Shaping a minibinder against a MORN repeat protein

We start with a 78-residue minibinder of three helices, which lays its third helix along the aromatic-rich strands of a MORN repeat protein from Halteria grandinella. Every structure here is a computer prediction, and every effect on binding is estimated from those models rather than measured.

The target, possibly one domain of the protein: MLDGNRHGYGIVYTTDNYGRAHLYECQWDQGTPIEGRYITIWSFTNSWHKYSGTLSHTYRLHGQGSWHHENGFSYQGGWNEGKWHGQGKAKHIGGSGYEGGWNDGMYHGQGRETDTDGGYREGEWKEQKAIGVHKYYNKEGHLLKIVDEDTKEELTEEEYQKRLK

The starting binder: DDIDKIIDELVKLLKEVEKLKEQGKYKDADKVAKIILDIIDKASEKYPDSSRFYSIIYFAFLDYNITQFLLAQELKNQ

Modelled complex:
């Protein structure tokens, strides 16, 4: 092993100031991680979670990867310096989730948010909030309503079509 | 909507944490992060099934844990 010059397969294990374990099991190139797994324990929930994918030279989750929490929450998609980015899909224990654009760890751009009953809404997102017009569907894909999320006003199909012009 | 207000507050605080970390003010960032954790703890009882809420929670905890790992590595190298 080449500490500071690690090359090839290697494991880094350390503890932080709160006694939590951090483990990187990955490929290394001249002292920087390239791709592998990162495992740790969250002190708040006393639970572990893991990442599998590419890593940046600063040990941050980067590129493409999947992340799983012990309790079933997961994210799969793009990462930028430890933040969910680009296109990705998050799933929660109860079956709810979001698939679409991400920026700085938050919903961004076009995306679909699914509720626990399988119903969903589609539209534009900015900084975790639905913006503009969203269409809501039941789990069978039937349109239930159209809402302007900026005003919370429900629109008729005719009103929606007028906005497209 | 109460969840929109909570999300707005969390987004604002997360941006503040990032700004403080970029400035090297890690003690101040940790104080703001603890406020975030307190808000999350209180709000999680109200919104047990919200994907918007849980995605921001898991992101905040992931970012906090990785930041603490990097800080610990930096201190060991001194």
């Amino acid at each position: 092993m080449l500490d500071g010059n690690r090359h090839g397969y290697g494991i880094v294990y350390t503890t932080d100031n709160y006694g939590r374990a951090h483990l990187y099991e990955c490929q290394w190139d001249q002292g920087t991680p390239i791709e592998g797994r990162y495992i740790t324990i969250w002190s708040f929930t006393n639970s572990w979670h893991k990442y599998s994918g590419t890593l940046s030279h600063t040990y941050r989750l980067h590129g493409q990867g999947s992340w799983h929490h012990e309790n079933g929450f997961s994210y799969q998609g793009g990462w930028n310096e430890g933040k969910w980015h680009g296109q990705g899909k998050a799933k929660h224990i109860g079956g709810s989730g979001y698939e679409g654009g991400w920026n700085d760890g938050m919903y961004h751009g076009q995306g679909r948010e699914t509720d626990t009953d399988g119903g969903y809404r589609e539209g534009e997102w900015k900084e975790q909030k639905a913006i503009g017009v969203h269409k809501y569907y039941n789990k069978e894909g039937h349109l239930l309503k159209i809402v302007d999320e900026d005003t919370k006003e429900e629109l008729t199909e005719e009103e929606y079509q007028k906005r497209l012009k | 909507d109460d969840i929109d207000k909570i999300i707005d507050e969390l987004v604002k605080l997360l941006k503040e944490v990032e700004k403080l970390k970029e400035q090297g003010k890690y003690k101040d960032a940790d104080k703001v992060a603890k406020i975030i954790l307190d808000i999350i703890d209180k709000a999680s009882e109200k919104y047990p099934d919200s994907s918007r809420f849980y995605s921001i929670i898991y992101f905040a905890f992931l970012d906090y844990n990785i930041t603490q790992f990097l800080l610990a590595q930096e201190l060991k190298n001194q």

On that third helix, the binder's Tyr58, Phe59 and Leu62 rest among the target's Trp67, Trp79 and Trp84, while its Arg52 reaches the target's Tyr107 and Gln128. The first helix adds salt bridges to the target's Lys83, Glu127 and Lys129. We compare each mutant with the template, meaning the best design so far.

Our first mutant, V11T, F61E, A72V and K76N, scores about level with the template, which stays. The binder's Glu61 still lies against the target's Trp42 and Phe44 and adds a hydrogen bond to the Phe44 backbone. Thr11 and Val72 keep their old partners, while Asn76 lets go of the target's Thr14. Gains and losses may simply cancel.

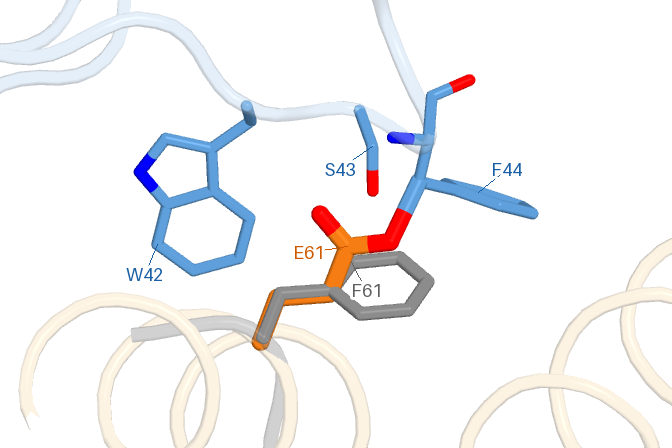
F61E beside the target's Trp42 and Phe44, with the old side chain gray, the new one orange and target residues blue. Throughout, dashed lines are the polar contacts of just the one model drawn; the description keeps to bonds found in a majority of the models.

F59Y with N65S is predicted to bind far better. The binder's Tyr59 keeps the old ring's contacts with the target's Lys83, Trp84 and Gly105, and adds a hydrogen bond to the backbone of Asp104. Ser65 gives up a bond to the target's Arg20 but still touches Trp42. Adding a hydroxyl without sacrificing packing is a plausible explanation, though the changes come as a pair. This becomes the template.

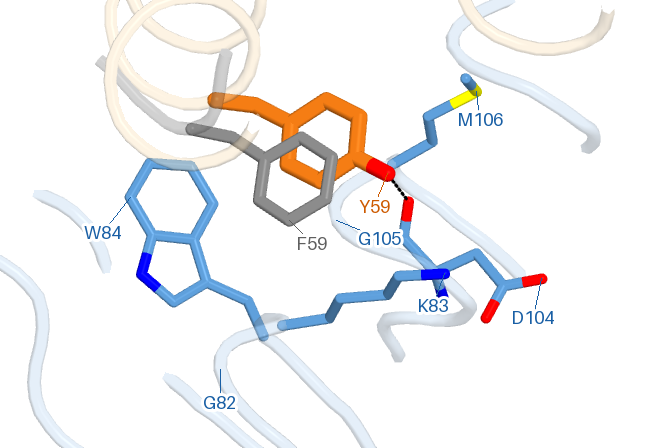
F59Y among the target's Lys83, Trp84, Asp104 and Gly105.

Next, R52F, Y58A and Y64M give what is expected to be a much weaker binder, with no reliable placement on the target. In the template, the binder's Arg52 sits in a hydrogen-bond network with the target's Tyr107, Glu113 and Gln128, Tyr58 nestles among Trp67, His69, Phe73 and Trp84, and Tyr64 touches Phe44. Disturbing all three sites may be too much.

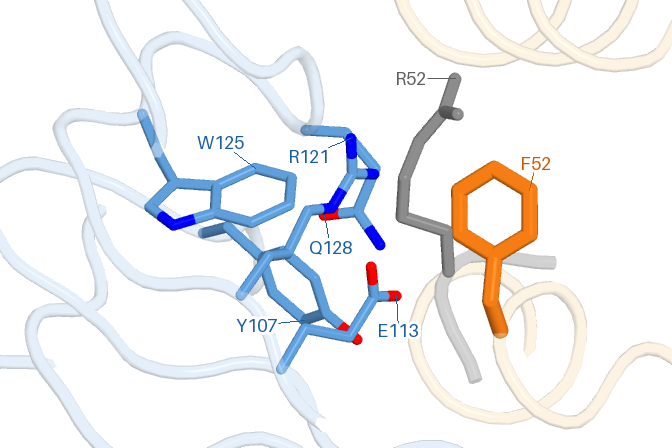
R52F overlaid on the template's pose, near the target's Tyr107, Glu113 and Gln128.

D4L, V11M and S51F are predicted to diminish binding sharply, and the model cannot settle on a complex. The binder's Asp4 hardly reaches the target, and Val11 touches its Met106. Ser51 lies against the target's Ser96 and Gly97 and hydrogen-bonds to Tyr107, where a rigid phenyl ring may fit poorly.

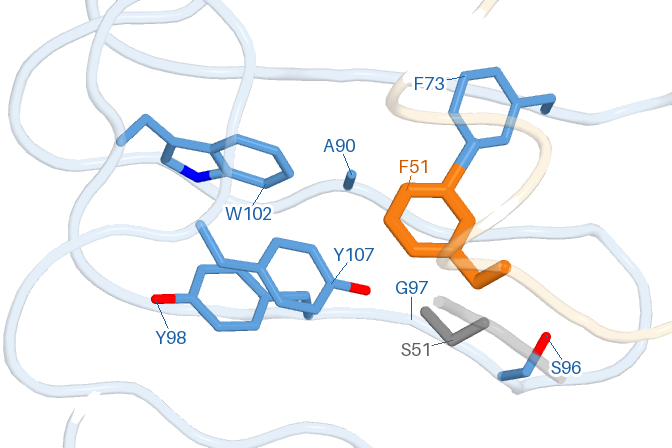
S51F near the target's Ser96, Gly97 and Tyr107.

The mutant R52M, S55V and L71Y scores far below the template, also without a trustworthy pose. The binder's Leu71 has no lasting contact to lose, so suspicion falls on Arg52 and Ser55, which both hydrogen-bond to the target's Gln128. Methionine and valine would put nonpolar side chains into that polar network.

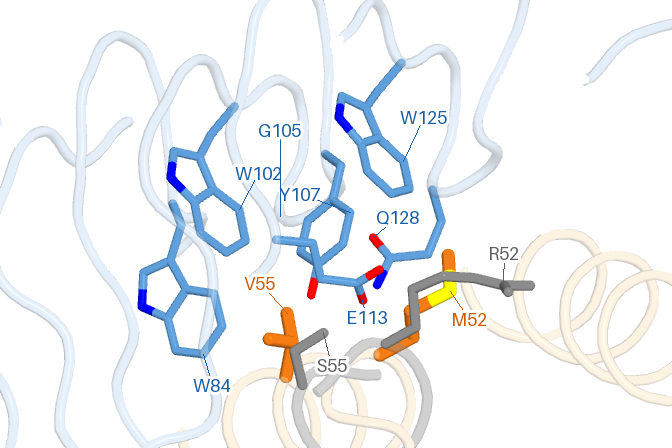
R52M and S55V by the target's Trp102, Tyr107 and Gln128.

Y54R, F69K and A72R are expected to hurt badly, leaving the binding mode uncertain. The binder's Tyr54 rests on the target's His92, but Phe69 and Ala72 make little contact in this template. The contacts explain little here, although the added positive charge could matter.

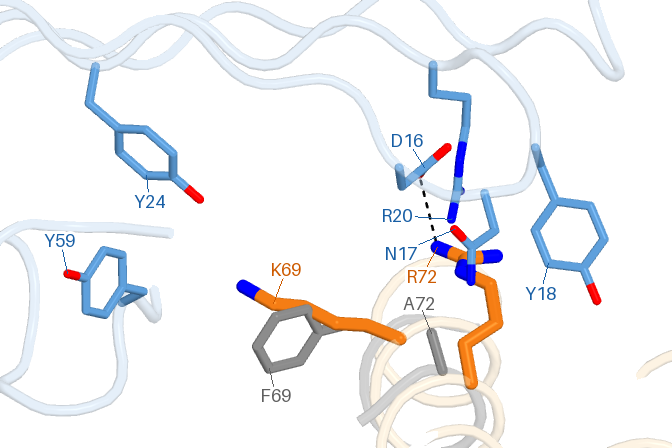
A72R and F69K near the target's Asp16, Tyr18 and Arg20.

With Y58G and F61V, the binder is predicted to bind far worse. Its Gly58 only grazes the target's Trp67 and Trp84, and the tyrosine's bond to Asn71 is gone. Val61 keeps the target's Trp42 but loses Phe44 and Thr45, and the binder's Tyr59 loses its bond to the target's Asp104. Smaller side chains seem to hollow out the interface, and glycine may also loosen the helix.

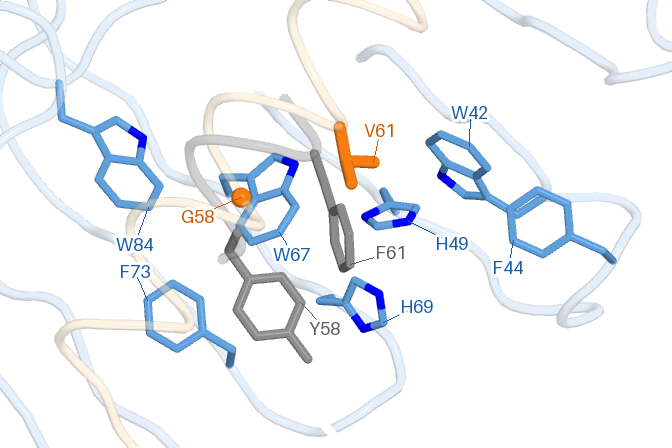
Y58G and F61V facing the target's Trp42, Phe44, Trp67 and Trp84.

F61L with A72Q also scores far below the template. The binder's Leu61 keeps the target's Trp42 and Phe44, losing only Thr45, while Gln72 gains hydrogen bonds to the backbone of the target's Thr15 and Asn17. These contacts do not account for the drop, and they remind us that new hydrogen bonds guarantee nothing.

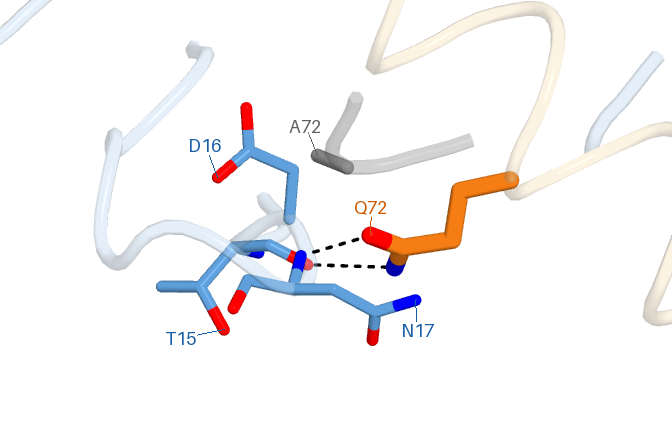
A72Q beside the target's Thr15, Asp16 and Asn17, with the earlier binder overlaid on the new pose.

Now take R52Y, S55A, Q68S and K76R, which are expected to make a far weaker binder. No convincing complex emerges. The binder's Arg52 and Ser55 are again replaced together, and Gln68, which bonds to the target's Arg20, is shortened. Lys76 has no regular partner. The repeated pattern points toward the network around the target's Gln128.

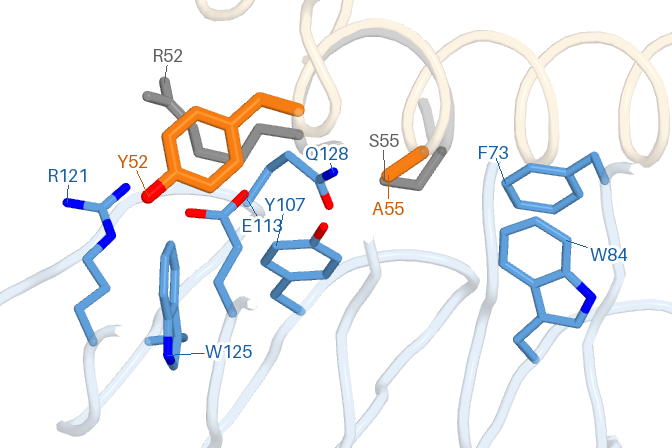
R52Y and S55A overlaid on the template's pose, near the target's Tyr107, Glu113 and Gln128.

I7K, L37E and I56V are predicted to diminish binding greatly, with no dependable pose. The binder's Ile7 and Ile56 both lean on the target's Gln128, and Leu37 touches its Phe44. Charges in place of two hydrophobic residues could disrupt those contacts or the helical bundle itself.

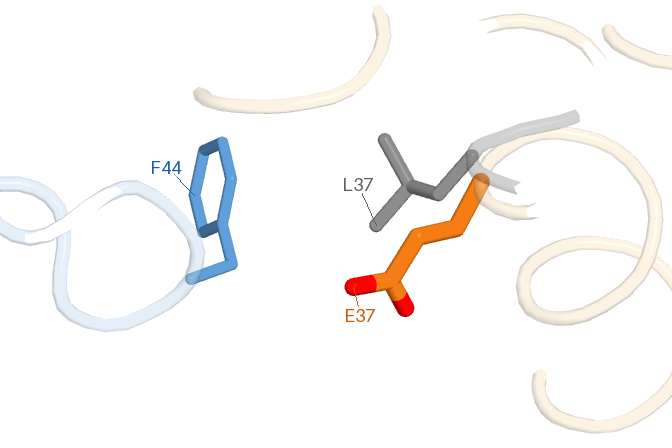
L37E overlaid on the template's pose, beside the target's Phe44.

S51I, I66Q and Q68E are predicted to boost binding. The binder's Ile51 gives up serine's bonds to the target's Tyr107 but covers a broader patch, adding Phe73, Ala90, Lys91, His92 and Glu113 to Ser96 and Gly97. Gln66 settles against the target's Arg60, which isoleucine only brushed, while Glu68 loses the bond to Arg20. The wider packing at 51 is the likeliest gain, and all three changes enter the template.

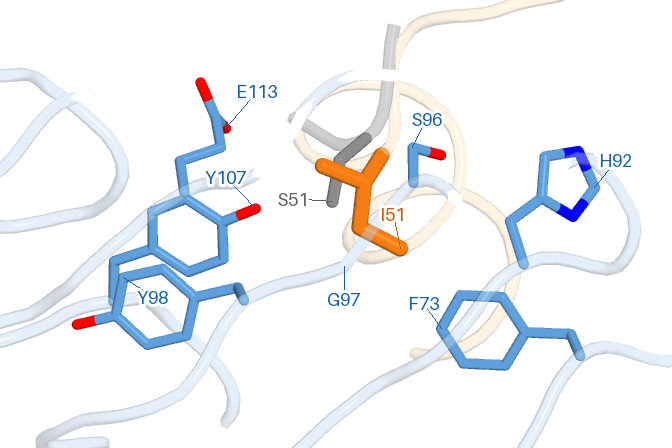
S51I against the target's Phe73, His92, Ser96, Gly97 and Glu113.

The combination I7S, I51Q, I56E and Y59R is expected to hurt severely, and its docking is unresolved. It makes the binder's isoleucines polar where they meet the target's Gln128 and the Ser96 patch. It also trades the binder's Tyr59 for a positive charge beside the target's Lys83. Any of these could cost packing.

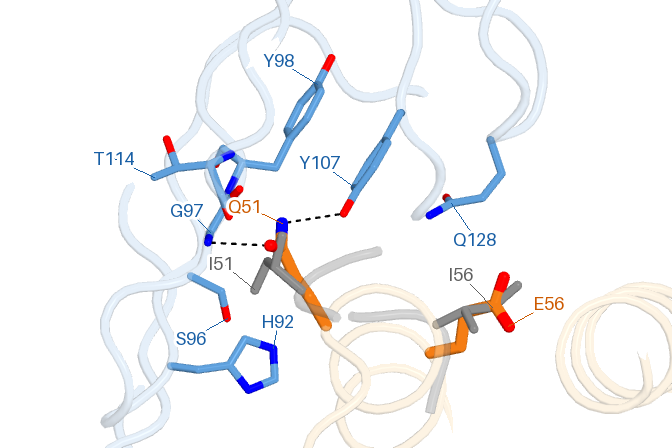
I51Q and I56E near the target's Ser96, Gly97 and Gln128.

Y58E with S65G is predicted to bind worse. The binder's Glu58 keeps the tyrosine's neighbours and forms hydrogen bonds with the target's Trp67 and His69, while position 65 makes little contact before or after. The binder's Tyr59 slips off the target's Trp84 and meets Met106. The new bonds may not repay the burial of a charge in this setting.

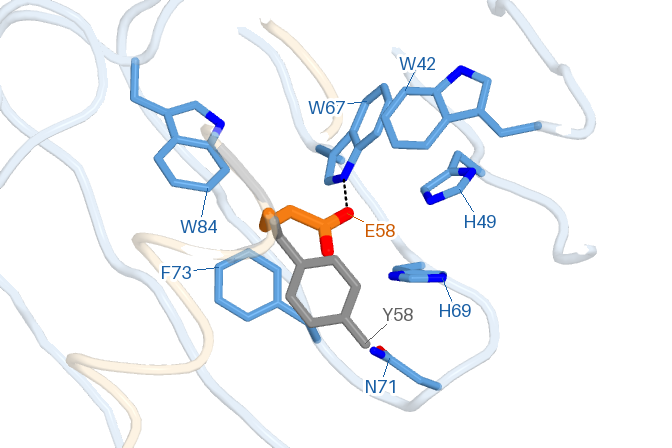
Y58E among the target's Trp67, His69, Phe73 and Trp84.

Y54K, Y58E, S65G and K76R together score above the template. The binder's Lys54 exchanges ring packing on the target's Phe73 and His92 for a hydrogen bond to Ser96. Arg76 reaches the target's Asp16 and the Thr15 backbone, where lysine had no stable contact. Glu58 now bonds to the target's His69 and Asn71, and Gly65 stays marginal.

Compared with the previous mutant, only Y54K and K76R are new, so one or both turn the result around. The binder's Lys54 sits a helical turn from Glu58 and might offset its charge. All four changes carry forward.

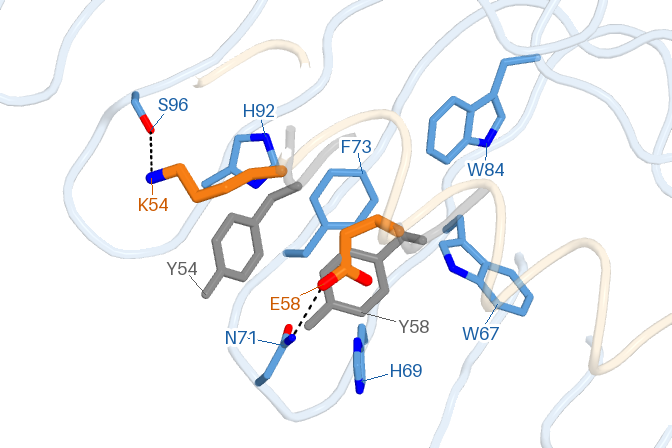
Y58E and Y54K by the target's His69, Asn71, Phe73 and Ser96.

From this template, I51Q, S55N and E58V yield an expected much weaker binder that the model cannot place with confidence. The binder's Ile51 had covered the target's Ser96 and Gly97, Ser55 had fitted against Tyr107, and Glu58 had bonded to His69 and Asn71. Valine cannot make those bonds, and asparagine may crowd the serine's site.

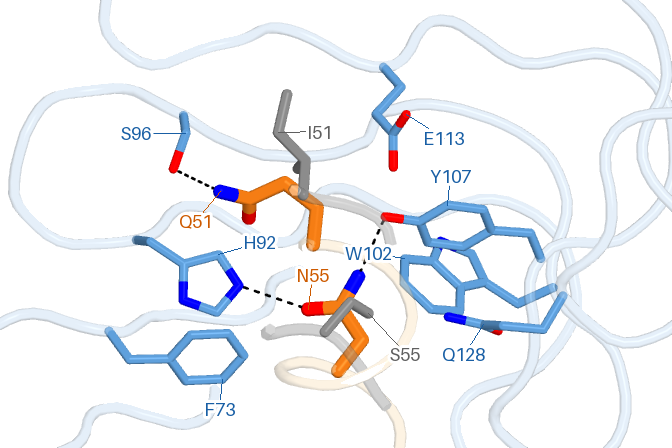
I51Q and S55N near the target's Ser96, Trp102 and Tyr107.

L62R, Y64R, E68I and R76K are predicted to bind far worse, again with no credible pose. The binder's Leu62 sits among the target's Trp67, Trp79 and Trp84, a hydrophobic site where arginine probably fits badly. The other changes alter contacts with the target's Phe44, Tyr18 and Thr15, so the blame may be shared.

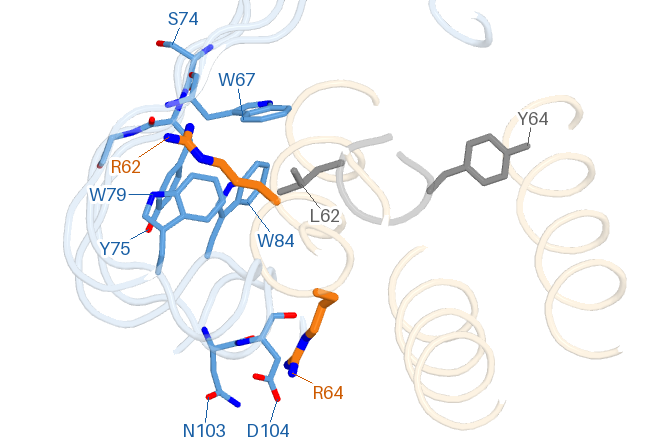
L62R and Y64R overlaid on the template's pose, with the target's Trp67, Trp79 and Trp84.

I51V, E58Q, Q66H and L75N score far below the template. The binder's Val51 no longer reaches the target's Asp115, and Gln58 keeps Phe73 but loses the bonds to His69 and Asn71. His66 swaps a bond to the target's Gly82 backbone for one to Arg60, while Asn75 remains peripheral. Even conservative changes seem to add up.

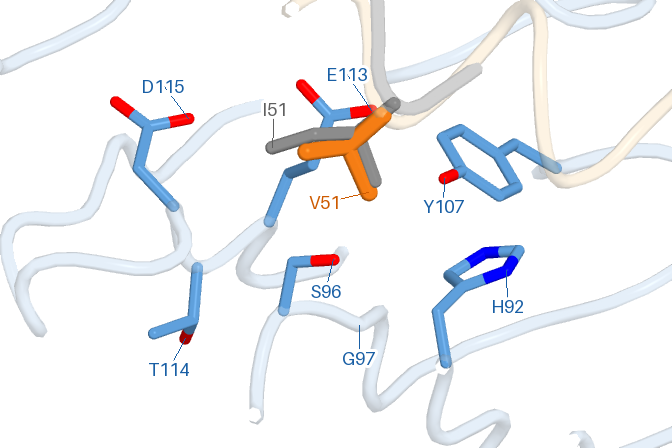
I51V beside the target's Ser96, Gly97, Glu113 and Asp115.

The best design is therefore the template carrying S51I, Y54K, Y58E, F59Y, N65G, I66Q, Q68E and K76R. It is predicted to bind far better than the start, with a confidently modelled interface.

Its sequence: DDIDKIIDELVKLLKEVEKLKEQGKYKDADKVAKIILDIIDKASEKYPDSIRFKSIIEYAFLDYGQTEFLLAQELRNQ

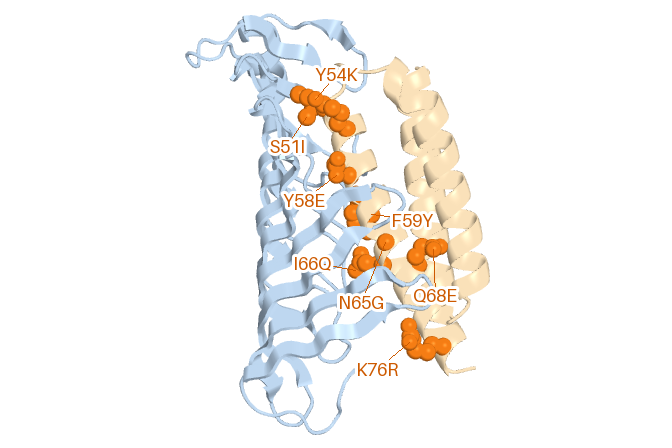
The final complex, with the target pale blue, the binder pale orange and side chains that differ from the start as orange spheres.

So what does this target want? Since the changes come in groups, each preference is an inference. The predictions favor a helix with isoleucine at 51 over the target's Ser96 and Gly97, arginine at 52 by Tyr107 and Gln128, and a small serine at 55. They favor tyrosine at binder position 59 against the target's Lys83 and Trp84, and leucine at 62 among its tryptophans. Position 58 needs a side chain that engages the target's His69 and Asn71, either tyrosine or, when accompanied by the binder's Lys54 and Arg76, glutamate.

Around that core, the models keep the binder's Phe61 and Tyr64 on the target's Phe44, its Ile7 and Ile56 on Gln128, and the first helix's salt bridges, while position 65 can be small. They argue against replacing the binder's Arg52, shrinking 58 and 61 together, putting charges at 56, 59 or 62, and trusting a new hydrogen bond without checking the packing around it.